# Designing a minibinder against an Exiguobacterium tetratrico peptide repeat group 5 domain-containing protein

Target sequence: MEQQIFVRLKTEAPPTGTAPFDWTEVSRLRQEKQYTVTKDVVATYIRQAPDDPFVNYQMAWCHDSLGEESAAVPYYVQAITPGLIPPYLQQQAYIGLGSTYRALGRYAEAEETLTAGLVRFPNHPVLQTFYQN

Starting binder sequence: FSGMSREEAKRLIERLLKSRGFLTAAVLAAQMLEAAPSEETKEAFRRVESVYEEGREKMKSPELKLILDTLFRYYRKLVR

Predicted structure:
Amino acid sequence: MEQQIFVRLKTEAPPTGTAPFDWTEVSRLRQEKQYTVTKDVVATYIRQAPDDPFVNYQMAWCHDSLGEESAAVPYYVQAITPGLIPPYLQQQAYIGLGSTYRALGRYAEAEETLTAGLVRFPNHPVLQTFYQN
Amino acid sequence: FSGMSREEAKRLIERLLKSRGFLTAAVLAAQMLEAAPSEETKEAFRRVESVYEEGREKMKSPELKLILDTLFRYYRKLVR
Repeated sequence: MEQQIFVRLKTEAPPTGTAPFDWTEVSRLRQEKQYTVTKDVVATYIRQAPDDPFVNYQMAWCHDSLGEESAAVPYYVQAITPGLIPPYLQQQAYIGLGSTYRALGRYAEAEETLTAGLVRFPNHPVLQTFYQN
Repeated sequence: FSGMSREEAKRLIERLLKSRGFLTAAVLAAQMLEAAPSEETKEAFRRVESVYEEGREKMKSPELKLILDTLFRYYRKLVR
């Protein structure tokens, strides 16, 4: 349930406001479960735009899809950089980082990250299932 | 931060600071500052930064610390 909610939000993240990369192809490769190929493609994008929050978010997602949660953390952190990330992508980055922390057993960090996402987007119905008033 | 009054947000910030919930407090204070720039919201943000700096070295998460340091660096120009 909790994992299903995070996966759906990641899958539906819009590919806007980023460098001109082929995100439709990345989405197709991911849908076909070609996770290693997807990571290789996004790695070429990272080399071209290493500080781009959306590209870093996509790389974090690639690592998560391969079960490489520890490797995903720094990419999520880079994607959360204030002032460089659109509001909709920042929400997805908070959810991704929080989900990754839970998978790693780092529950205090997960709670802090998810709670921060809830205060920023308190009316999001999916996120409210993880936060009790 | 729709659905939450300014007074509710300030009370929540104080609870978060007491429990060392610095990231949540900082995000909330930043939202208040962005939504309604004023001396009140600037003061609330500066207070969160001050309490964070006092507790920063005791934080166990280098990743959350990096996010917070970056957040305060970015917003500092808006509160000065």

All structures and binding effects here are computed, not measured, and may be mistaken.

## Mutant 1

Q: What do L28A, E63Y, L71K and Y74L do to the starting binder?

A: They are predicted to diminish binding greatly, and no reliable complex emerges. Originally, L28 rests on target V119, E63 forms a salt bridge with target R106, and L71 and Y74 cover target P82. Any of the swaps could be responsible.

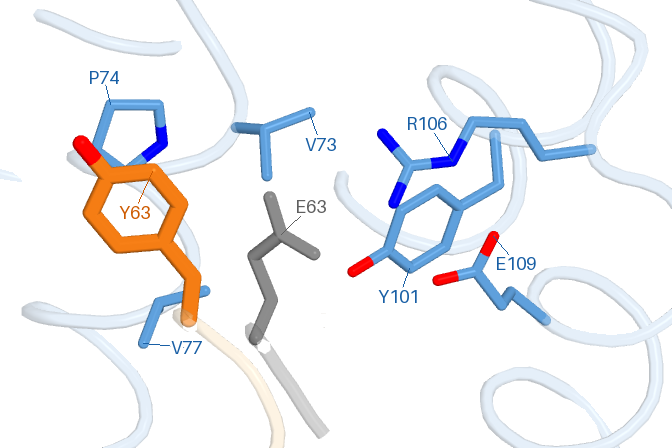
E63Y overlaid on the earlier pose near target V77, R106 and E109, with the old side chain gray, the new one orange and target residues blue. Dashes in these pictures mark polar contacts in a single prediction; the text counts only contacts that most of the models share.

## Mutant 2

Q: How does the starting binder take T24Y with I67D?

A: The calculation strongly disfavors the pair and cannot place the mutant with confidence. T24 lies against target T115, A116 and V119, where tyrosine may be too bulky. Aspartate replaces I67's greasy contact with target V77 and I80 with a charge, which could also be costly.

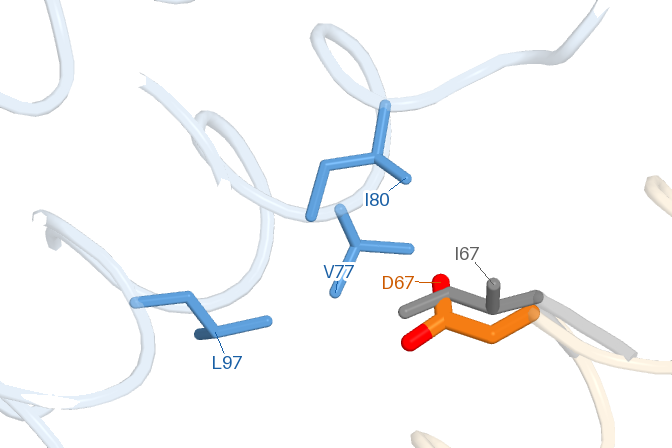
I67D overlaid on the earlier pose, with target V77, I80 and L97.

## Mutant 3

Q: What about T70R alone, in binder helix 4?

A: This mutant is expected to be a much stronger binder and becomes the running best. Threonine only grazes target T81 and P82. Arginine lies against P82 and hydrogen-bonds to the backbone of target V77 and I80. Its length probably brings its hydrogen-bond donors within reach of those carbonyls.

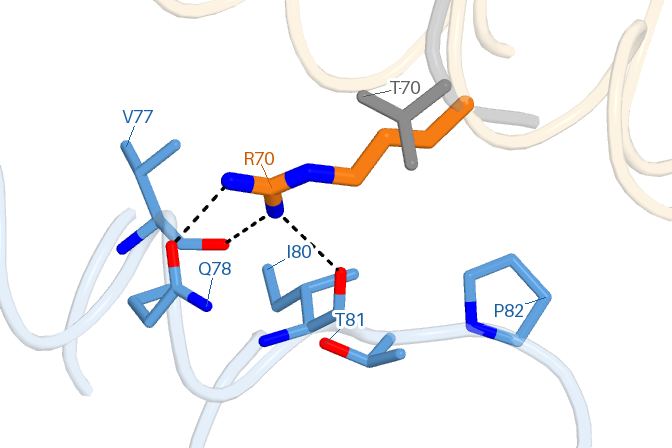
T70R beside target V77, I80, T81 and P82.

## Mutant 4

Q: With R70 in place, what does E63N do?

A: Predicted binding falls sharply, and the pose becomes uncertain. E63 touches target V73 and V77 and pairs with R106, though it also sits near the like-charged target E109. Without a dependable structure, we cannot tell whether the trouble is losing glutamate or gaining asparagine.

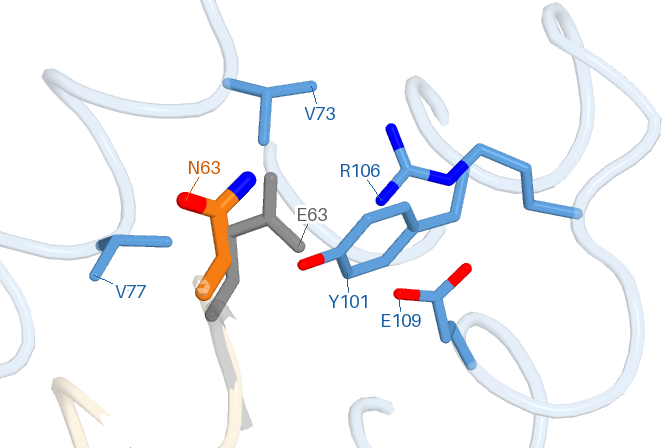
E63N near target V73, V77, R106 and E109.

## Mutant 5

Q: How do L23I and L71D fare together?

A: A much weaker binder is expected. L23 packs against target E112 and A116 and offers E112 a backbone hydrogen bond, whereas isoleucine keeps only the E112 packing. Binder K60 gains contacts, but F22 and T24 lose their backbone bonds to E112, and S61 its bond to target E109. Position 71 hardly meets the target either way, so suspicion falls on isoleucine's branched shape, without proof.

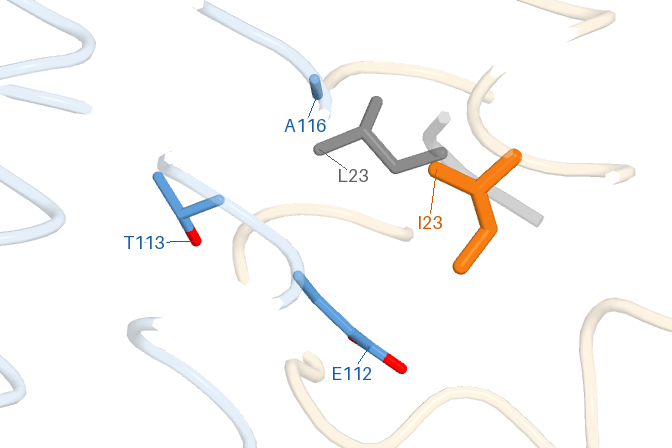
L23I with target E112, T113 and A116.

## Mutant 6

Q: And the aromatic swaps L23F and L64W?

A: The calculation weighs heavily against them and finds no trustworthy binding mode. Both leucines touch target E112, with L23 also reaching A116 and L64 reaching E109. Larger, rigid rings may not fit there.

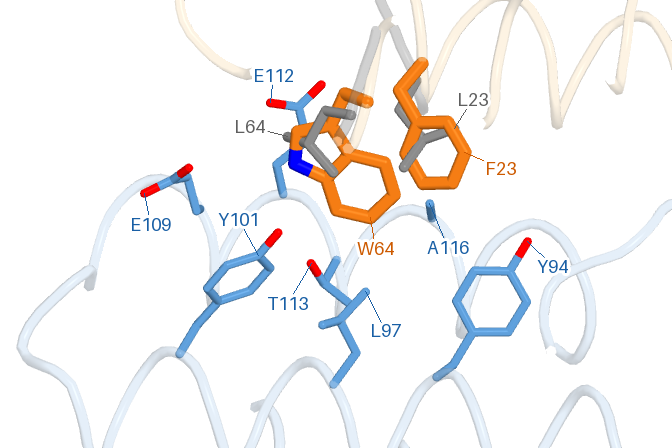
L23F and L64W among target Y101, E109, E112 and A116.

## Mutant 7

Q: What follows from G21R, in a binder loop, plus L71E in helix 4?

A: The pair is predicted to boost binding, and both swaps join the running best. Where glycine barely reaches, R21 forms a salt bridge with target E112 and a hydrogen bond with T115. E71 trades a faint touch on target P82 for a salt bridge with R120, and binder T24 gains a hydrogen bond to E112. Each new charge meets its opposite, so both may contribute.

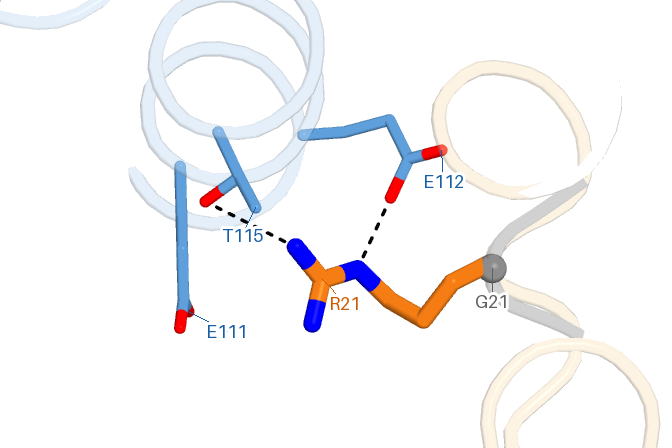
G21R beside target E111, E112 and T115.

## Mutant 8

Q: Suppose we combine L28E with the reversal E71L?

A: The result is expected to be a weaker binder. L71 packs against target P82, but the bridge to R120 is gone. E28 still contacts target V119, now setting a charge beside a nonpolar side chain. Either change could explain the decline.

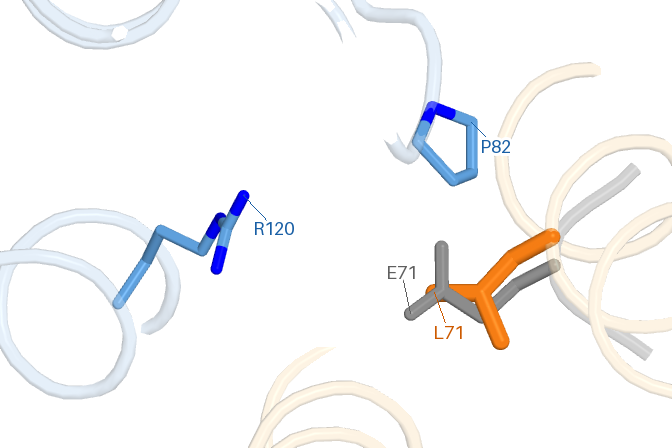
E71L with target P82 and R120.

## Mutant 9

Q: What do A30S and Q31V do in binder helix 2?

A: The calculation favors them, making this the running best. S30 just brushes target R120. V31 keeps packing against R120 but gives up glutamine's hydrogen bonds to the backbone of target V119 and R120, and binder T24 loses its backbone bond to target E112. These contacts do not explain the gain.

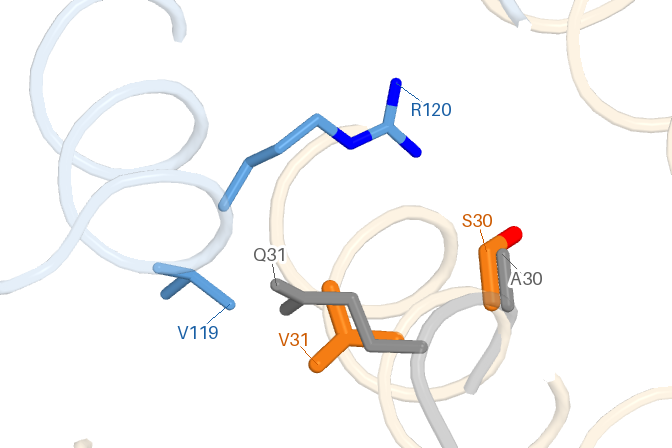
Q31V and A30S near target V119 and R120.

## Mutant 10

Q: Where do T24N, S30Q, L66W and E71V lead?

A: To a large predicted drop in binding, with no credible pose. The swaps alter T24, which hydrogen-bonds to target E112, and L66, which rests on target V77, while removing E71's partnership with target R120. We cannot single out a cause.

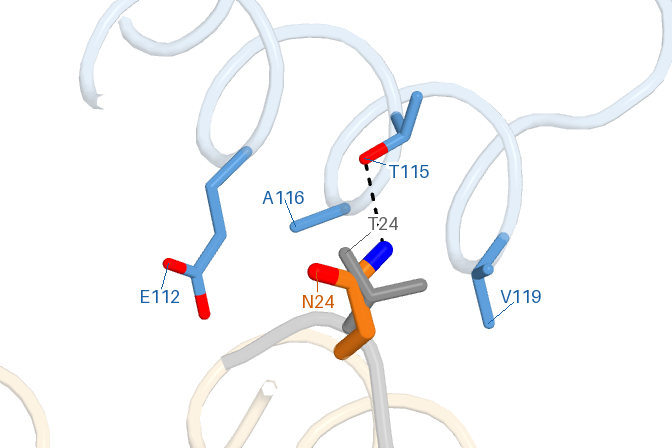
T24N with target E112, T115, A116 and V119.

## Mutant 11

Q: How about T24V, P62M, E63G and L68V?

A: This is expected to be a stronger binder, and all four swaps enter the running best. Valine resembles threonine in shape but is nonpolar. V24 packs against target E112, T115 and A116 and bonds to E112 through its backbone, a plausible source of the gain. Positions 62 and 68 make no lasting target contact.

G63 gives up the bridge to target R106 but escapes the like charge of E109. That bridge is therefore dispensable in this setting, whatever troubled mutant 4.

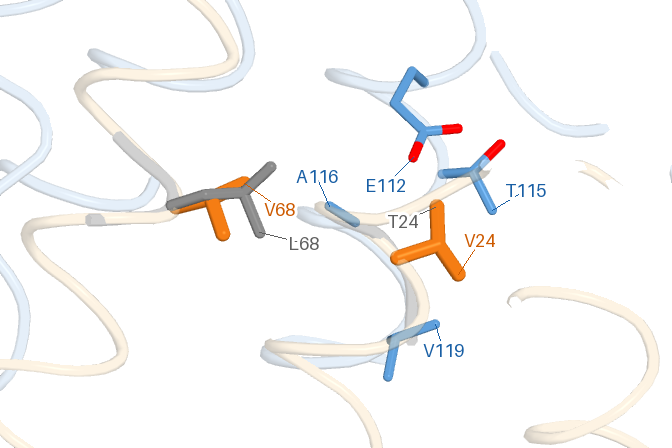
T24V and L68V, with target E112, T115, A116 and V119.

## Mutant 12

Q: What happens with F1M and R70Q?

A: Together they are predicted to diminish binding. M1 gains packing against target L118 and V119, while Q70 rests on target T81 and loses arginine's bonds to the V77 and I80 backbone. Given mutant 3, that loss is the likelier cause.

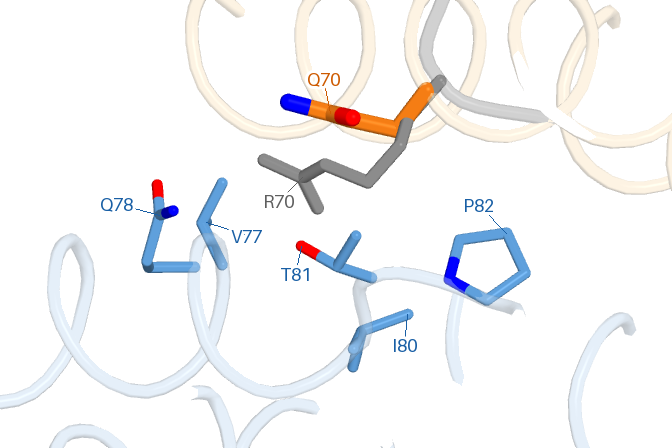
R70Q near target V77, I80, T81 and P82.

## Mutant 13

Q: How does the running best respond to V24Q and I67V?

A: It is expected to become a far weaker binder. Yet Q24 keeps valine's contacts and adds a hydrogen bond to target E112, and V67 still touches target V77 and I80. The contacts offer no clear reason, though the smaller V67 may fill its site less well.

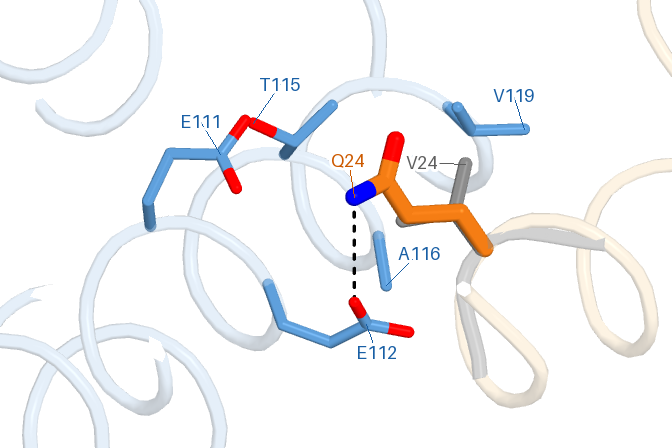
V24Q with target E112, T115 and A116.

## Mutant 14

Q: What of R21K, L23N, E34W and S61W?

A: This set is strongly disfavored by the calculation, leaving its placement in doubt. Lysine keeps R21's charge, but asparagine removes the leucine that lies on target E112 and A116. Tryptophan replaces the small S61, which hydrogen-bonds to target E109. Their separate effects are unknown.

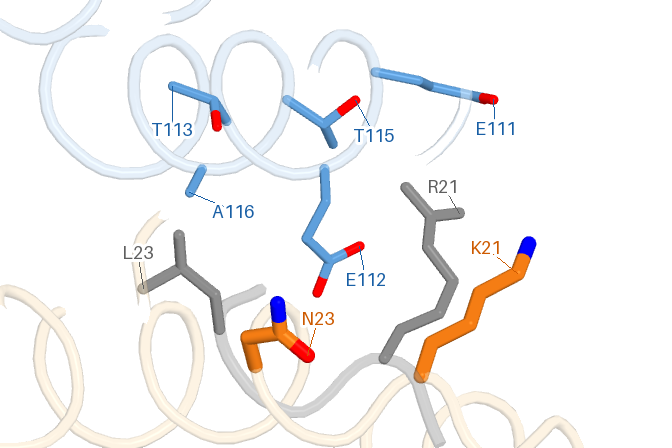
L23N and R21K overlaid on the earlier pose, near target E112, T115 and A116.

## Mutant 15

Q: What does L64K do by itself in binder helix 4?

A: The swap is predicted to diminish binding. Lysine exchanges leucine's packing on target E109 and E112 for a salt bridge with E112, while binder R21 moves from E112 to target E111. The new bridge seems merely to displace an existing one, at the price of packing.

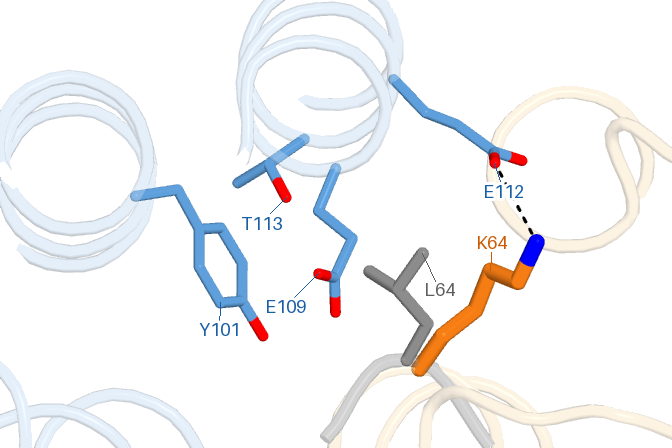
L64K beside target Y101, E109 and E112.

## Mutant 16

Q: And E34D, L64D, I67M and R70Y together?

A: The calculation disfavors this mutant. M67 reaches an extra residue, target L97, and Y70 hydrogen-bonds to target Q78. However, R70's bonds to the target backbone vanish, D64 puts a negative charge beside target E112, and binder F22 loses its bond to E112. These costs probably outweigh the additions.

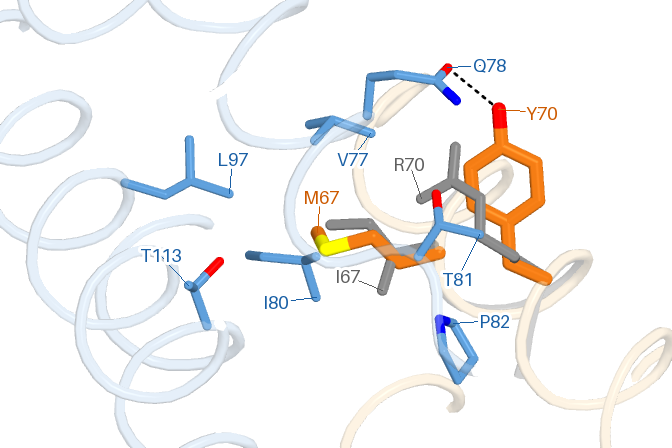
R70Y and I67M with target V77, Q78, I80 and L97.

## Mutant 17

Q: What is the effect of E71F alone?

A: A weaker binder is expected. Phenylalanine packs against target P82 but cannot form the salt bridge with R120. Binder Y75 also loses its hydrogen bond to R120, and R21 shifts from target E112 to E111. This single swap suggests that pairing with R120 is worth more here than extra nonpolar contact.

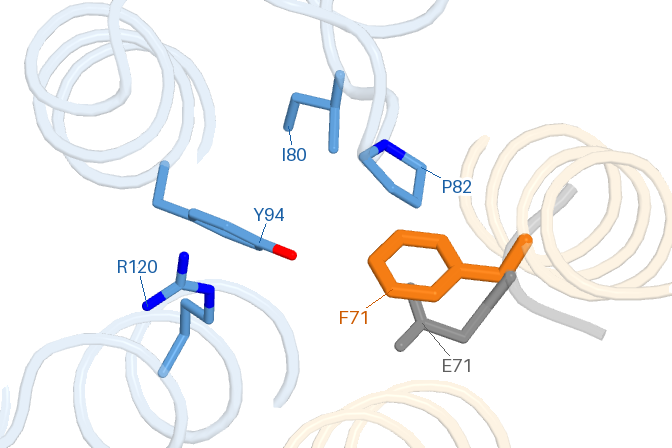
E71F with target I80, P82 and R120.

## What the target wants

Mutant 11 is the overall best, with a confidently modelled interface and far stronger predicted binding than the start. It carries G21R, T24V, A30S, Q31V, P62M, E63G, L68V, T70R and L71E.

Final binder sequence: FSGMSREEAKRLIERLLKSRRFLVAAVLASVMLEAAPSEETKEAFRRVESVYEEGREKMKSMGLKLIVDREFRYYRKLVR

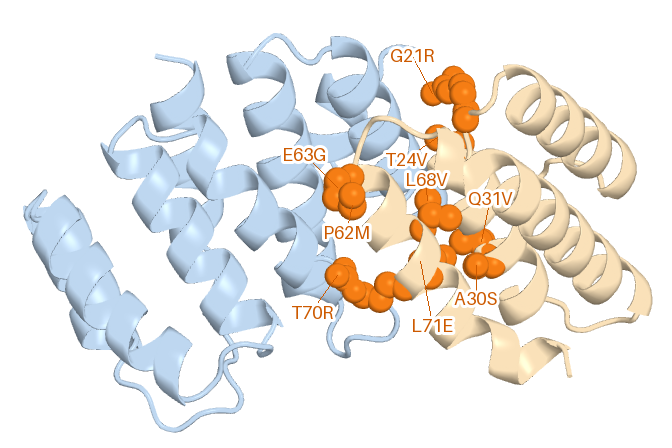
The final complex, with the target pale blue, the binder pale orange and side chains changed from the start as orange spheres.

The predictions favor arginine at binder position 70, reaching the backbone of target V77 and I80, glutamate at 71, pairing with target R120, and leucine at 64, against target E109 and E112. Single swaps support each of these.

The rest is less certain. Target E112 is held by binder R21 and the backbone of residues 22 to 24. Modest nonpolar side chains at binder positions 23, 24, 27, 28 and 31 cover target A116, V119 and R120. Binder L66 and I67 cover target V77, Y74 lies on target P82, and S61 and Y75 hydrogen-bond to target E109 and R120, respectively.

The calculations argue against lysine at binder position 64, asparagine at 63 and phenylalanine at 71. More tentatively, they discourage aromatic rings at 23, 24 and 64, and acids at 28, 64 and 67. An added hydrogen bond or salt bridge does not guarantee better predicted binding, especially when it displaces existing contacts.